# Changing a minibinder against RsfS

The binder covers a surface of the ribosomal silencing factor RsfS, from a Lentisphaerota bacterium, where hydrophobic strand and helix residues lie among loops and charged side chains. Every structure and outcome here is computed; none of these binders has been made or assayed.

Target: MRSIFTSTACIEREQEAIINTKERVNEVKVALEDKLAKDVTVWHVAEVSSVTDYYIVASGTSGPHLKALLTGLQQHMKAKGEVAARTSGMADSGWVIIDFVDVVVHIFAPEEREYYNIEDLWVGAKVAE

Starting binder: QSKIKLSELSPKLLKILKIMKKVIDGYNKGIINIDEEIFKRFIIFFFEEFGKQGISKEEVISLLKKL

Backbone model:
């Protein structure tokens, strides 16, 4: 039972030092909102997909705004000990994807968000505001 | 082999197929400059949805050609 020094204390420190999935969702939302993202939506898909646990979708207004959202998100999450596994897309194309493994973030220009309409893939999984 | 027609898809699956086609077309035309590994995650999700209904990857590809 003296492994409690390494087991229980380490678990508590790891949970406090390591962002869990719901905390990661919250920190992503904070980072996006801090850079004035529009229409942030959250989708809990863990029960219906093996790809990820959450999707987060947000809009920016321009290519430079999408770059600011991407850069701001990456810097915020890095300060929390989180580095994206992959970042993809281009702000100039109107669609950027940031992959934190259990949370995948999509940032769109408004026209691209409406055109691709990927949120319709997860009907019924939207997290209430 | 069994050839599923577009008219046989539920409204939900037809919607998913249409979104899938838009994403694949944008990727293939270079309009969406998405990293291949991230694109694969989309593809996995799409095939999972059809697989729940017993629709094979080959059948999905055939359905995409019909759109």
């Amino acid at each position: 039972m003296r492994s409690i020094f390494t087991s229980t204390a380490c678990i508590e420190r790891e949970q406090e030092a390591i962002i869990n999935t719901k905390e990661r969702v919250n920190e992503v939302k904070v980072a996006l909102e801090d850079k004035l993202a529009k229409d942030v939506t959250v989708w809990h898909v863990a029960e219906v997909s093996s790809v990820t646990d959450y999707y987060i979708v947000a809009s920016g207004t321009s290519g430079p705004h999408l770059k600011a959202l991407l850069t701001g998100l990456q810097q915020h999450m890095k300060a929390k000990g989180e580095v994206a596994a992959r970042t993809s897309g281009m702000a100039d194309s109107g669609w950027v994807i940031i992959d934190f493994v259990d949370v995948v973030v999509h940032i769109f220009a408004p026209e691209e968000r409406e055109y691709y309409n990927i949120e319709d893939l997860w009907v019924g999984a939207k997290v209430a505001e | 082999q069994s050839k599923i027609k577009l008219s046989e898809l539920s409204p939900k699956l037809l919607k998913i197929l249409k979104i899938m086609k838009k994403v694949i077309d944008g990727y293939n035309k270079g309009i969406i400059n998405i990293d291949e590994e991230i694109f694969k995650r989309f593809i996995i999700f799409f095939f999972e949805e059809f697989g729940k209904q017993g629709i094979s990857k080959e059948e999905v590809i055939s359905l995409l050609k019909k759109l």

Each variant of this 67-residue binder is built on the baseline, the best design so far, and compared with it. Residues belong to the binder unless marked as the target's.

## N33G

Loop residue N33 rests against target M90 and forms a backbone hydrogen bond with target G89. What does removing its side chain do?

Result: A predicted gain, and G33 is carried forward. The backbone bond survives, the methionine contact goes, and D35 gains a salt bridge to target R86. Glycine's flexibility may let the loop settle more favorably.

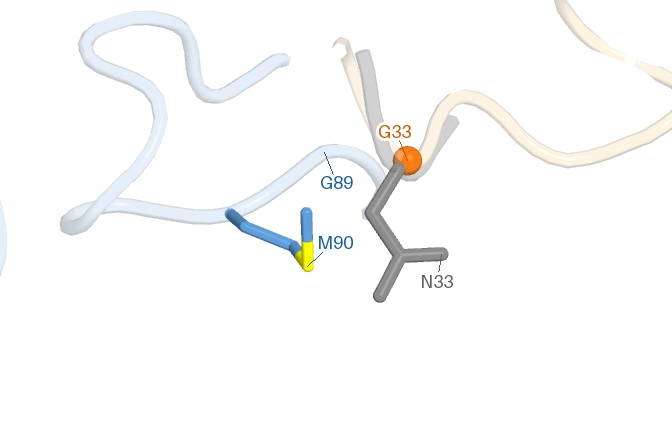
N33G beside target G89 and M90, with the old side chain gray, the new residue orange and target residues blue. In every panel, a dashed line is a polar contact in that particular model; the description keeps to bonds found in a majority of the models.

## F42L and F45P

In helix 2, F42 contacts target W95, H106 and I118, while F45 contacts target S49, L121 and W122. How does replacing both rings fare?

Result: The variant ranks higher and becomes the baseline. L42 retains target W95, and P45 meets target V51. Lost packing and a helix-straining proline do not readily explain this, though less bulk may let the helix sit better.

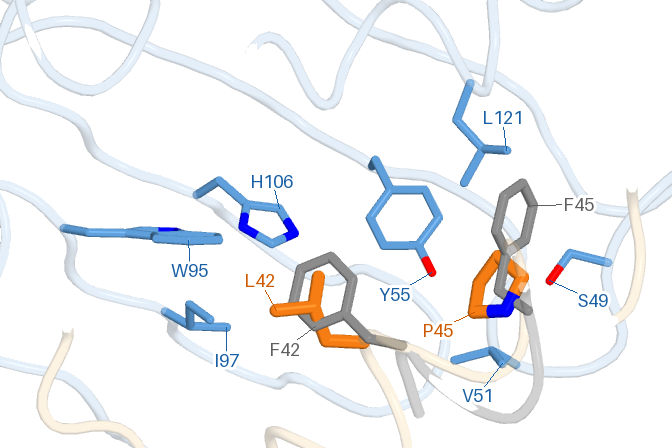
F42L and F45P among target S49, V51, W95, H106 and L121.

## E37A and I44V

Along helix 2, E37 leans on target R86 and I44 on target V51. Does shortening both matter?

Result: The pair is predicted to be harmless, and the baseline stays. A37 hardly reaches the arginine, while V44 keeps its contact, suggesting that neither longer side chain is essential.

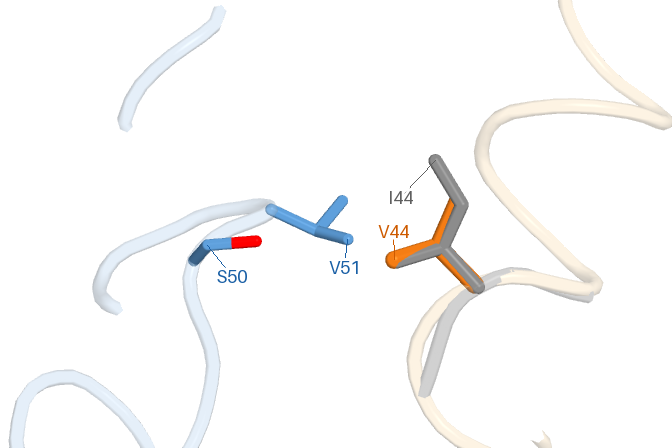
I44V beside target S50 and V51.

## G33E and P45F

G33 bonds to the backbone of target G89, and P45 touches target V51. What follows from putting glutamate in the loop and restoring the ring?

Result: A large predicted loss. E33 contacts target M90 and F45 regains its former partners, but the loop loses hydrogen bonds to target S88 and S93. Either larger residue could be shifting the binder.

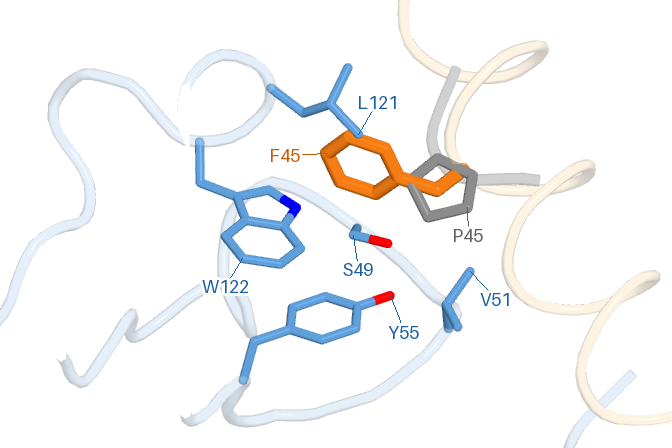
P45F near target S49, V51, L121 and W122.

## L42F, P45F and F46Y

L42, P45 and F46 in helix 2 meet target W95, V51 and L121, respectively. How does an all-aromatic set compare?

Result: It is a far poorer predicted binder. Both phenylalanines pack widely and Y46 keeps target L121, but D35 loses a hydrogen bond to target S88. F45, shared with the previous variant, is a suspect, though not isolated.

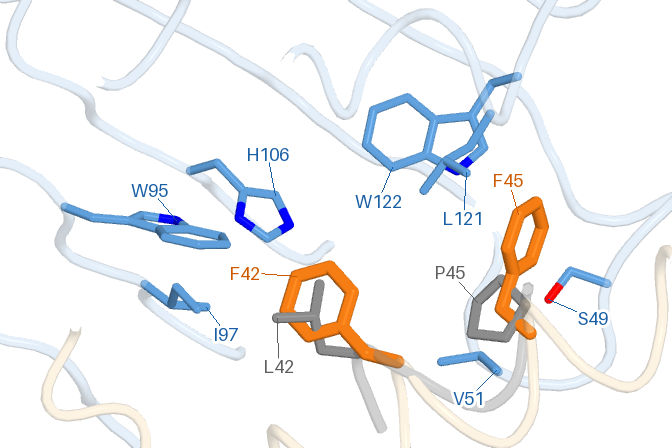
L42F and P45F among target W95, I97, H106, L121 and W122.

## I34F

Loop residue I34 only grazes target S88, G89 and I97. What does a larger, aromatic side chain do here?

Result: It ranks about the same and is not adopted. F34 packs against those residues and target W95, but loop hydrogen bonds to target S88 and S93 disappear, perhaps offsetting the packing.

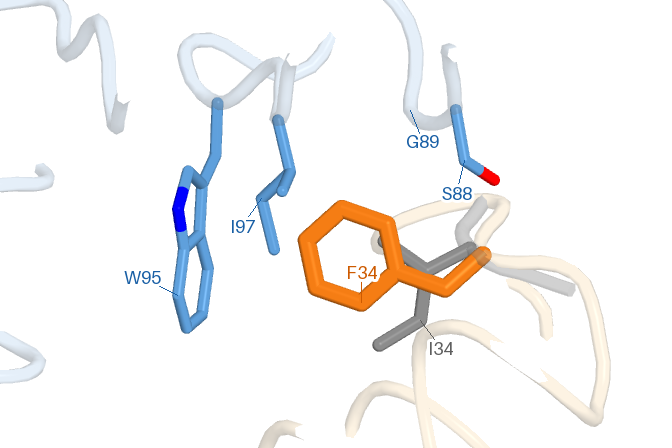
I34F beside target S88, G89, W95 and I97.

## K22G, I44V and K52R

K22 in helix 1 lies against target Y115 and Y116, bonding to the former's backbone. In helix 2, I44 contacts target V51 and K52 brushes target V48. What is the effect of changing all three?

Result: No clear predicted difference, so the baseline holds. G22 gives up most tyrosine contact, V44 keeps its partner, and R52 hydrogen-bonds to the backbone of target V48. These effects may cancel, or each may be small.

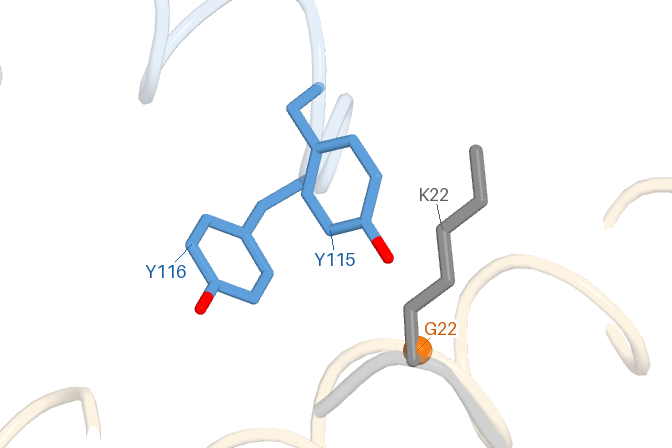
K22G beside target Y115 and Y116.

## L42N

L42 sits against the ring of target W95. How does a polar side chain of similar size fare?

Result: It underperforms badly in silico. N42 makes only marginal contact with target W95, I97 and H106. Burying an amide in this largely hydrophobic patch probably costs hydrogen bonds to water without replacing them.

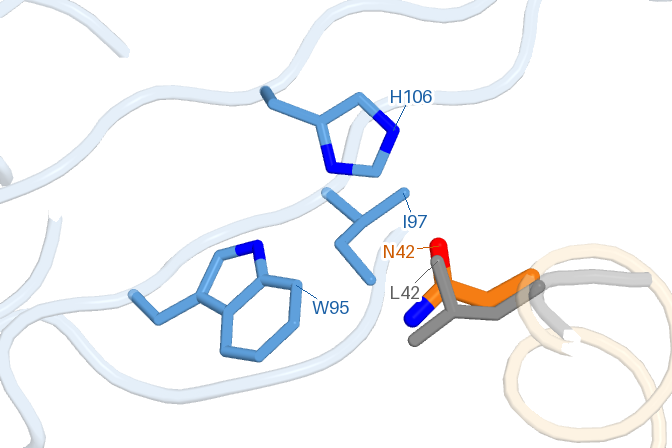
L42N beside target W95, I97 and H106.

## R41Q

R41 in helix 2 forms a salt bridge with target D99 and bonds to the backbone of target V51. What happens without its charge?

Result: The change is predicted to be harmless but is not kept. Q41 scarcely reaches either partner. The arginine's bonds may do little more than repay the cost of shedding water.

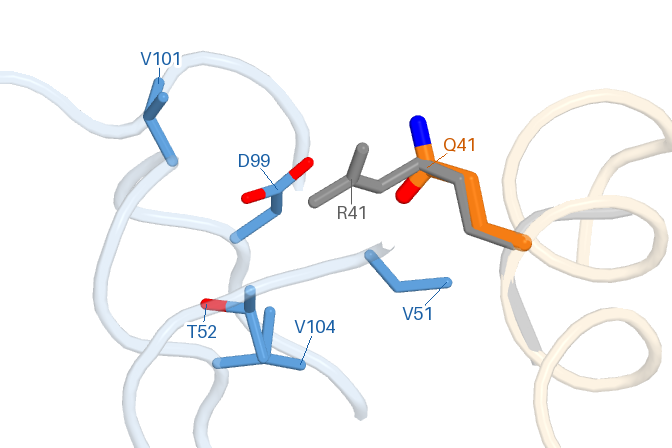
R41Q near target V51, D99 and V101.

## I44R

I44 makes a hydrophobic contact with target V51. How does a long, charged replacement compare?

Result: It ranks level with the baseline, which stands. R44 keeps the contact, probably through its aliphatic stem, and adds a hydrogen bond to the backbone of target S3 without evident benefit.

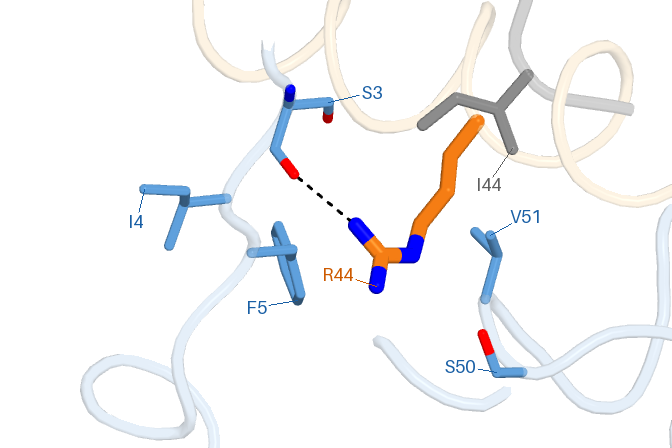
I44R near target S3, S50 and V51.

## D35E and R41I

Loop residue D35 pairs with target R86 and bonds to target S88, while R41 pairs with target D99. What if the acid lengthens and the arginine turns hydrophobic?

Result: Neither a predicted gain nor a loss, and neither change is kept. E35 preserves its salt bridge, whereas I41 cannot form one. A new bridge from E37 to target R86 may compensate.

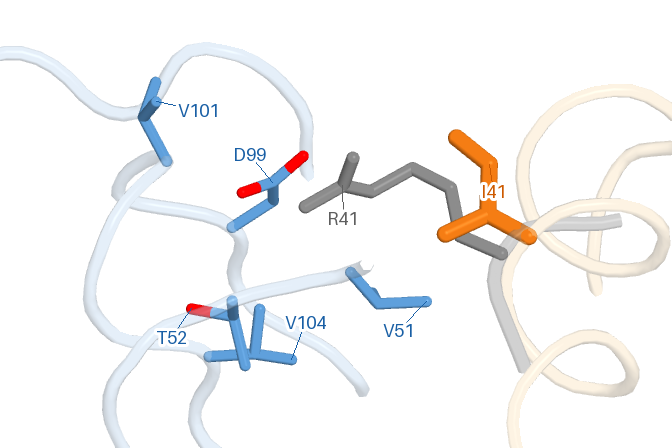
R41I near target V51, D99 and V101.

## I32V, I34F and I44K

Loop residue I32 touches target W95 and Y116, and its backbone bonds to target S93. I34 skims target S88, G89 and I97, and I44 meets target V51. How do these changes fare together?

Result: The variant outperforms the baseline in silico, and all three changes carry forward. V32 keeps its aromatic partners and now bonds backbone to backbone with target M90. F34 packs against target S88, G89, W95 and I97, and K44 retains target V51. Since I34F alone is neutral, the smaller valine may help the loop accommodate the ring, but no single change can be credited.

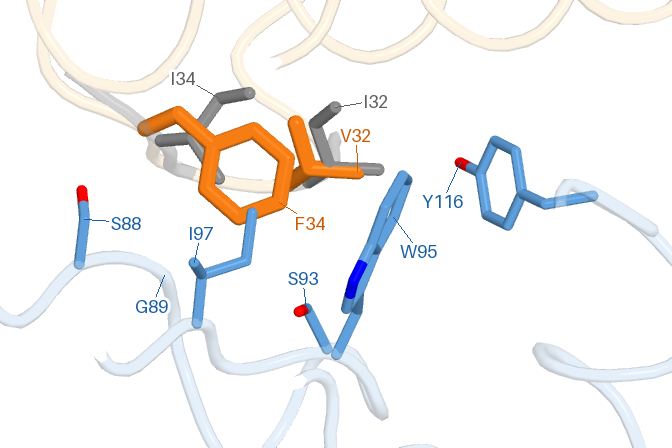
I32V and I34F among target S88, G89, S93, W95, I97 and Y116.

## D35N

D35 forms a salt bridge with target R86, and its backbone bonds to target S88. Does the charge matter?

Result: Removing it is predicted to be harmless, though D35 stays. N35 loses the bridge but keeps the backbone bond, suggesting that the charge contributes little.

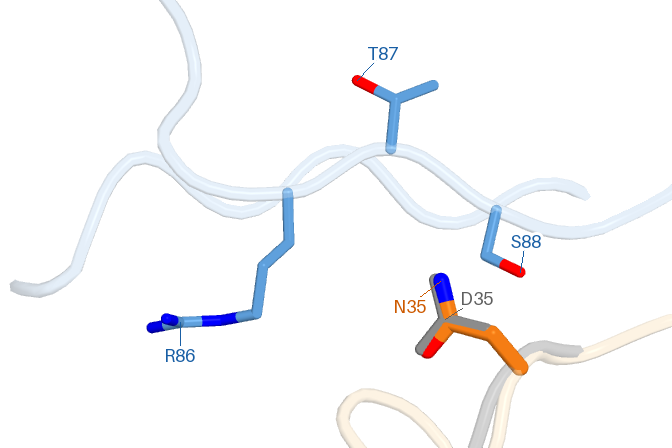
D35N beside target R86, T87 and S88.

## G30D, F46L and E48D

Loop residue G30 lightly touches target M90. In helix 2, F46 contacts target L121, and E48 hydrogen-bonds to target S49 and S50. What comes of an added acid and two smaller side chains?

Result: The variant ranks lower. D30 finds no stable partner, L46 keeps its contact, D48 loses the serine bonds, and I19 shifts from target N117 and I118 to target L121. The contacts do not single out a cause.

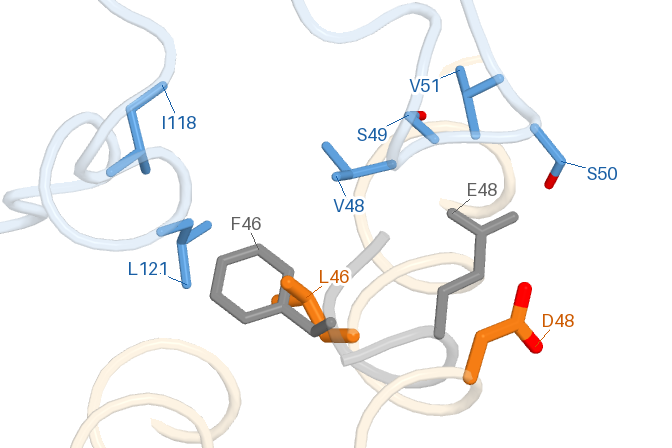
F46L and E48D near target S49, S50, I118 and L121.

## V32I and R41I

V32 bonds to the backbone of target M90. R41 pairs with target D99 and bonds to the backbones of target V51 and V101. How does isoleucine serve at both positions?

Result: The pair is predicted to be harmful. Those polar links vanish, although both residues still pack. Because R41I is tolerated alongside D35E on an earlier baseline, V32I is the likelier cause, but arginine may matter more now.

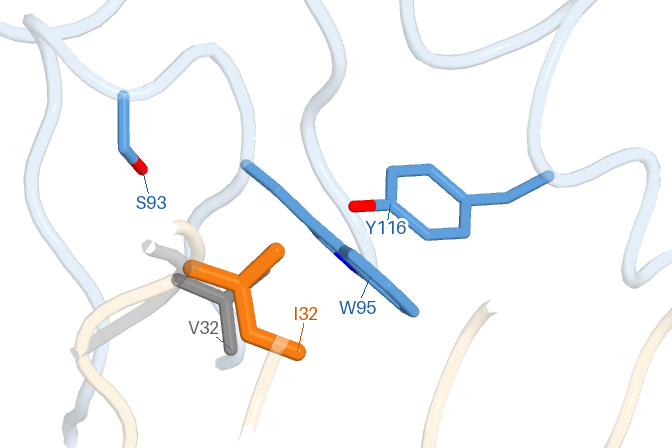
V32I beside target S93, W95 and Y116.

## D35E

D35 engages target R86 through its charge and target S88 through its backbone. What does an extra methylene do on its own?

Result: The ranking is essentially unchanged, and D35 remains. E35 keeps both interactions, probably because the flexible arginine accommodates either length.

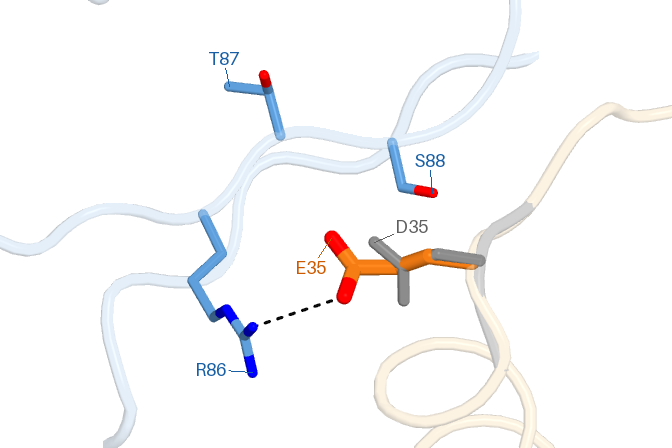
D35E beside target R86, T87 and S88.

## E48D

E48 hydrogen-bonds to target S49 and S50. What happens when only this acid is shortened?

Result: It is a comparable predicted binder, so E48 stays. D48 loses those bonds, while K44 gains one to target S50, perhaps compensating. The earlier loss involving E48D therefore probably depends on G30D, F46L or the combination.

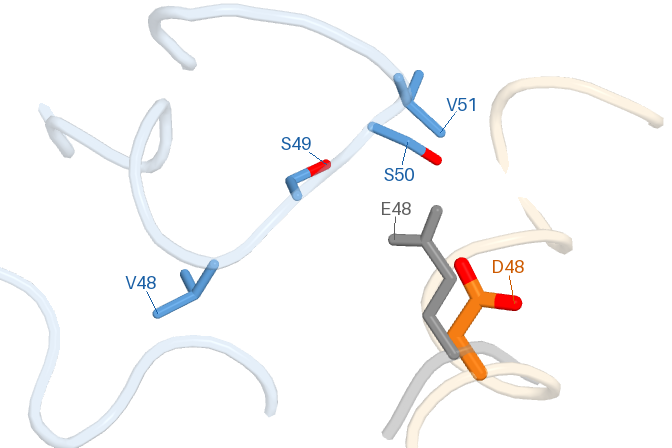
E48D beside target V48, S49, S50 and V51.

## I32V, N33G, I34F, F42L, I44K and F45P together

The best design carries these six changes and is a far better predicted binder than the start, with a confidently modelled interface.

Final binder: QSKIKLSELSPKLLKILKIMKKVIDGYNKGIVGFDEEIFKRLIKPFFEEFGKQGISKEEVISLLKKL

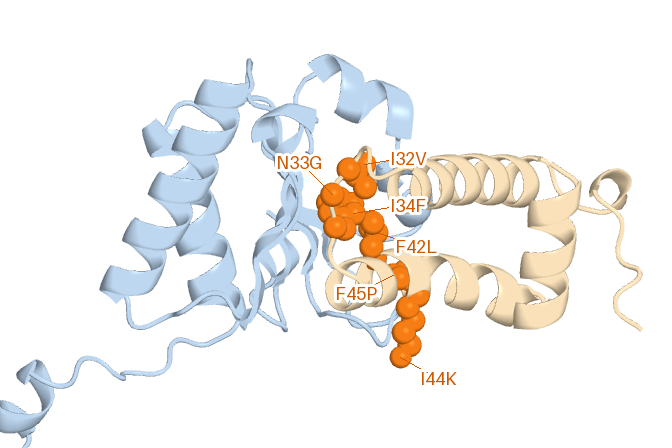
The final complex, with the target pale blue, the binder pale orange and side chains that differ from the start as orange spheres.

The predictions favor a hydrophobic center, with V32, F34, I38 and L42 covering the region around target W95 and I97. Beside it, I16, I19, K22 and F46 cover the target stretch from Y115 to L121. The loop does best with glycine at 33, valine at 32 paired with phenylalanine at 34, and its backbone bonded to the target.

In helix 2, the predictions favor leucine at 42 together with proline at 45. They disfavor polar asparagine at 42 and both combinations that restore phenylalanine at 45, despite the added packing. Position 44 accepts hydrophobic or long basic side chains. The side-chain bonds at 35, 41 and 48 each appear dispensable when removed alone, though R41 and E48 are also replaced in combinations that rank lower.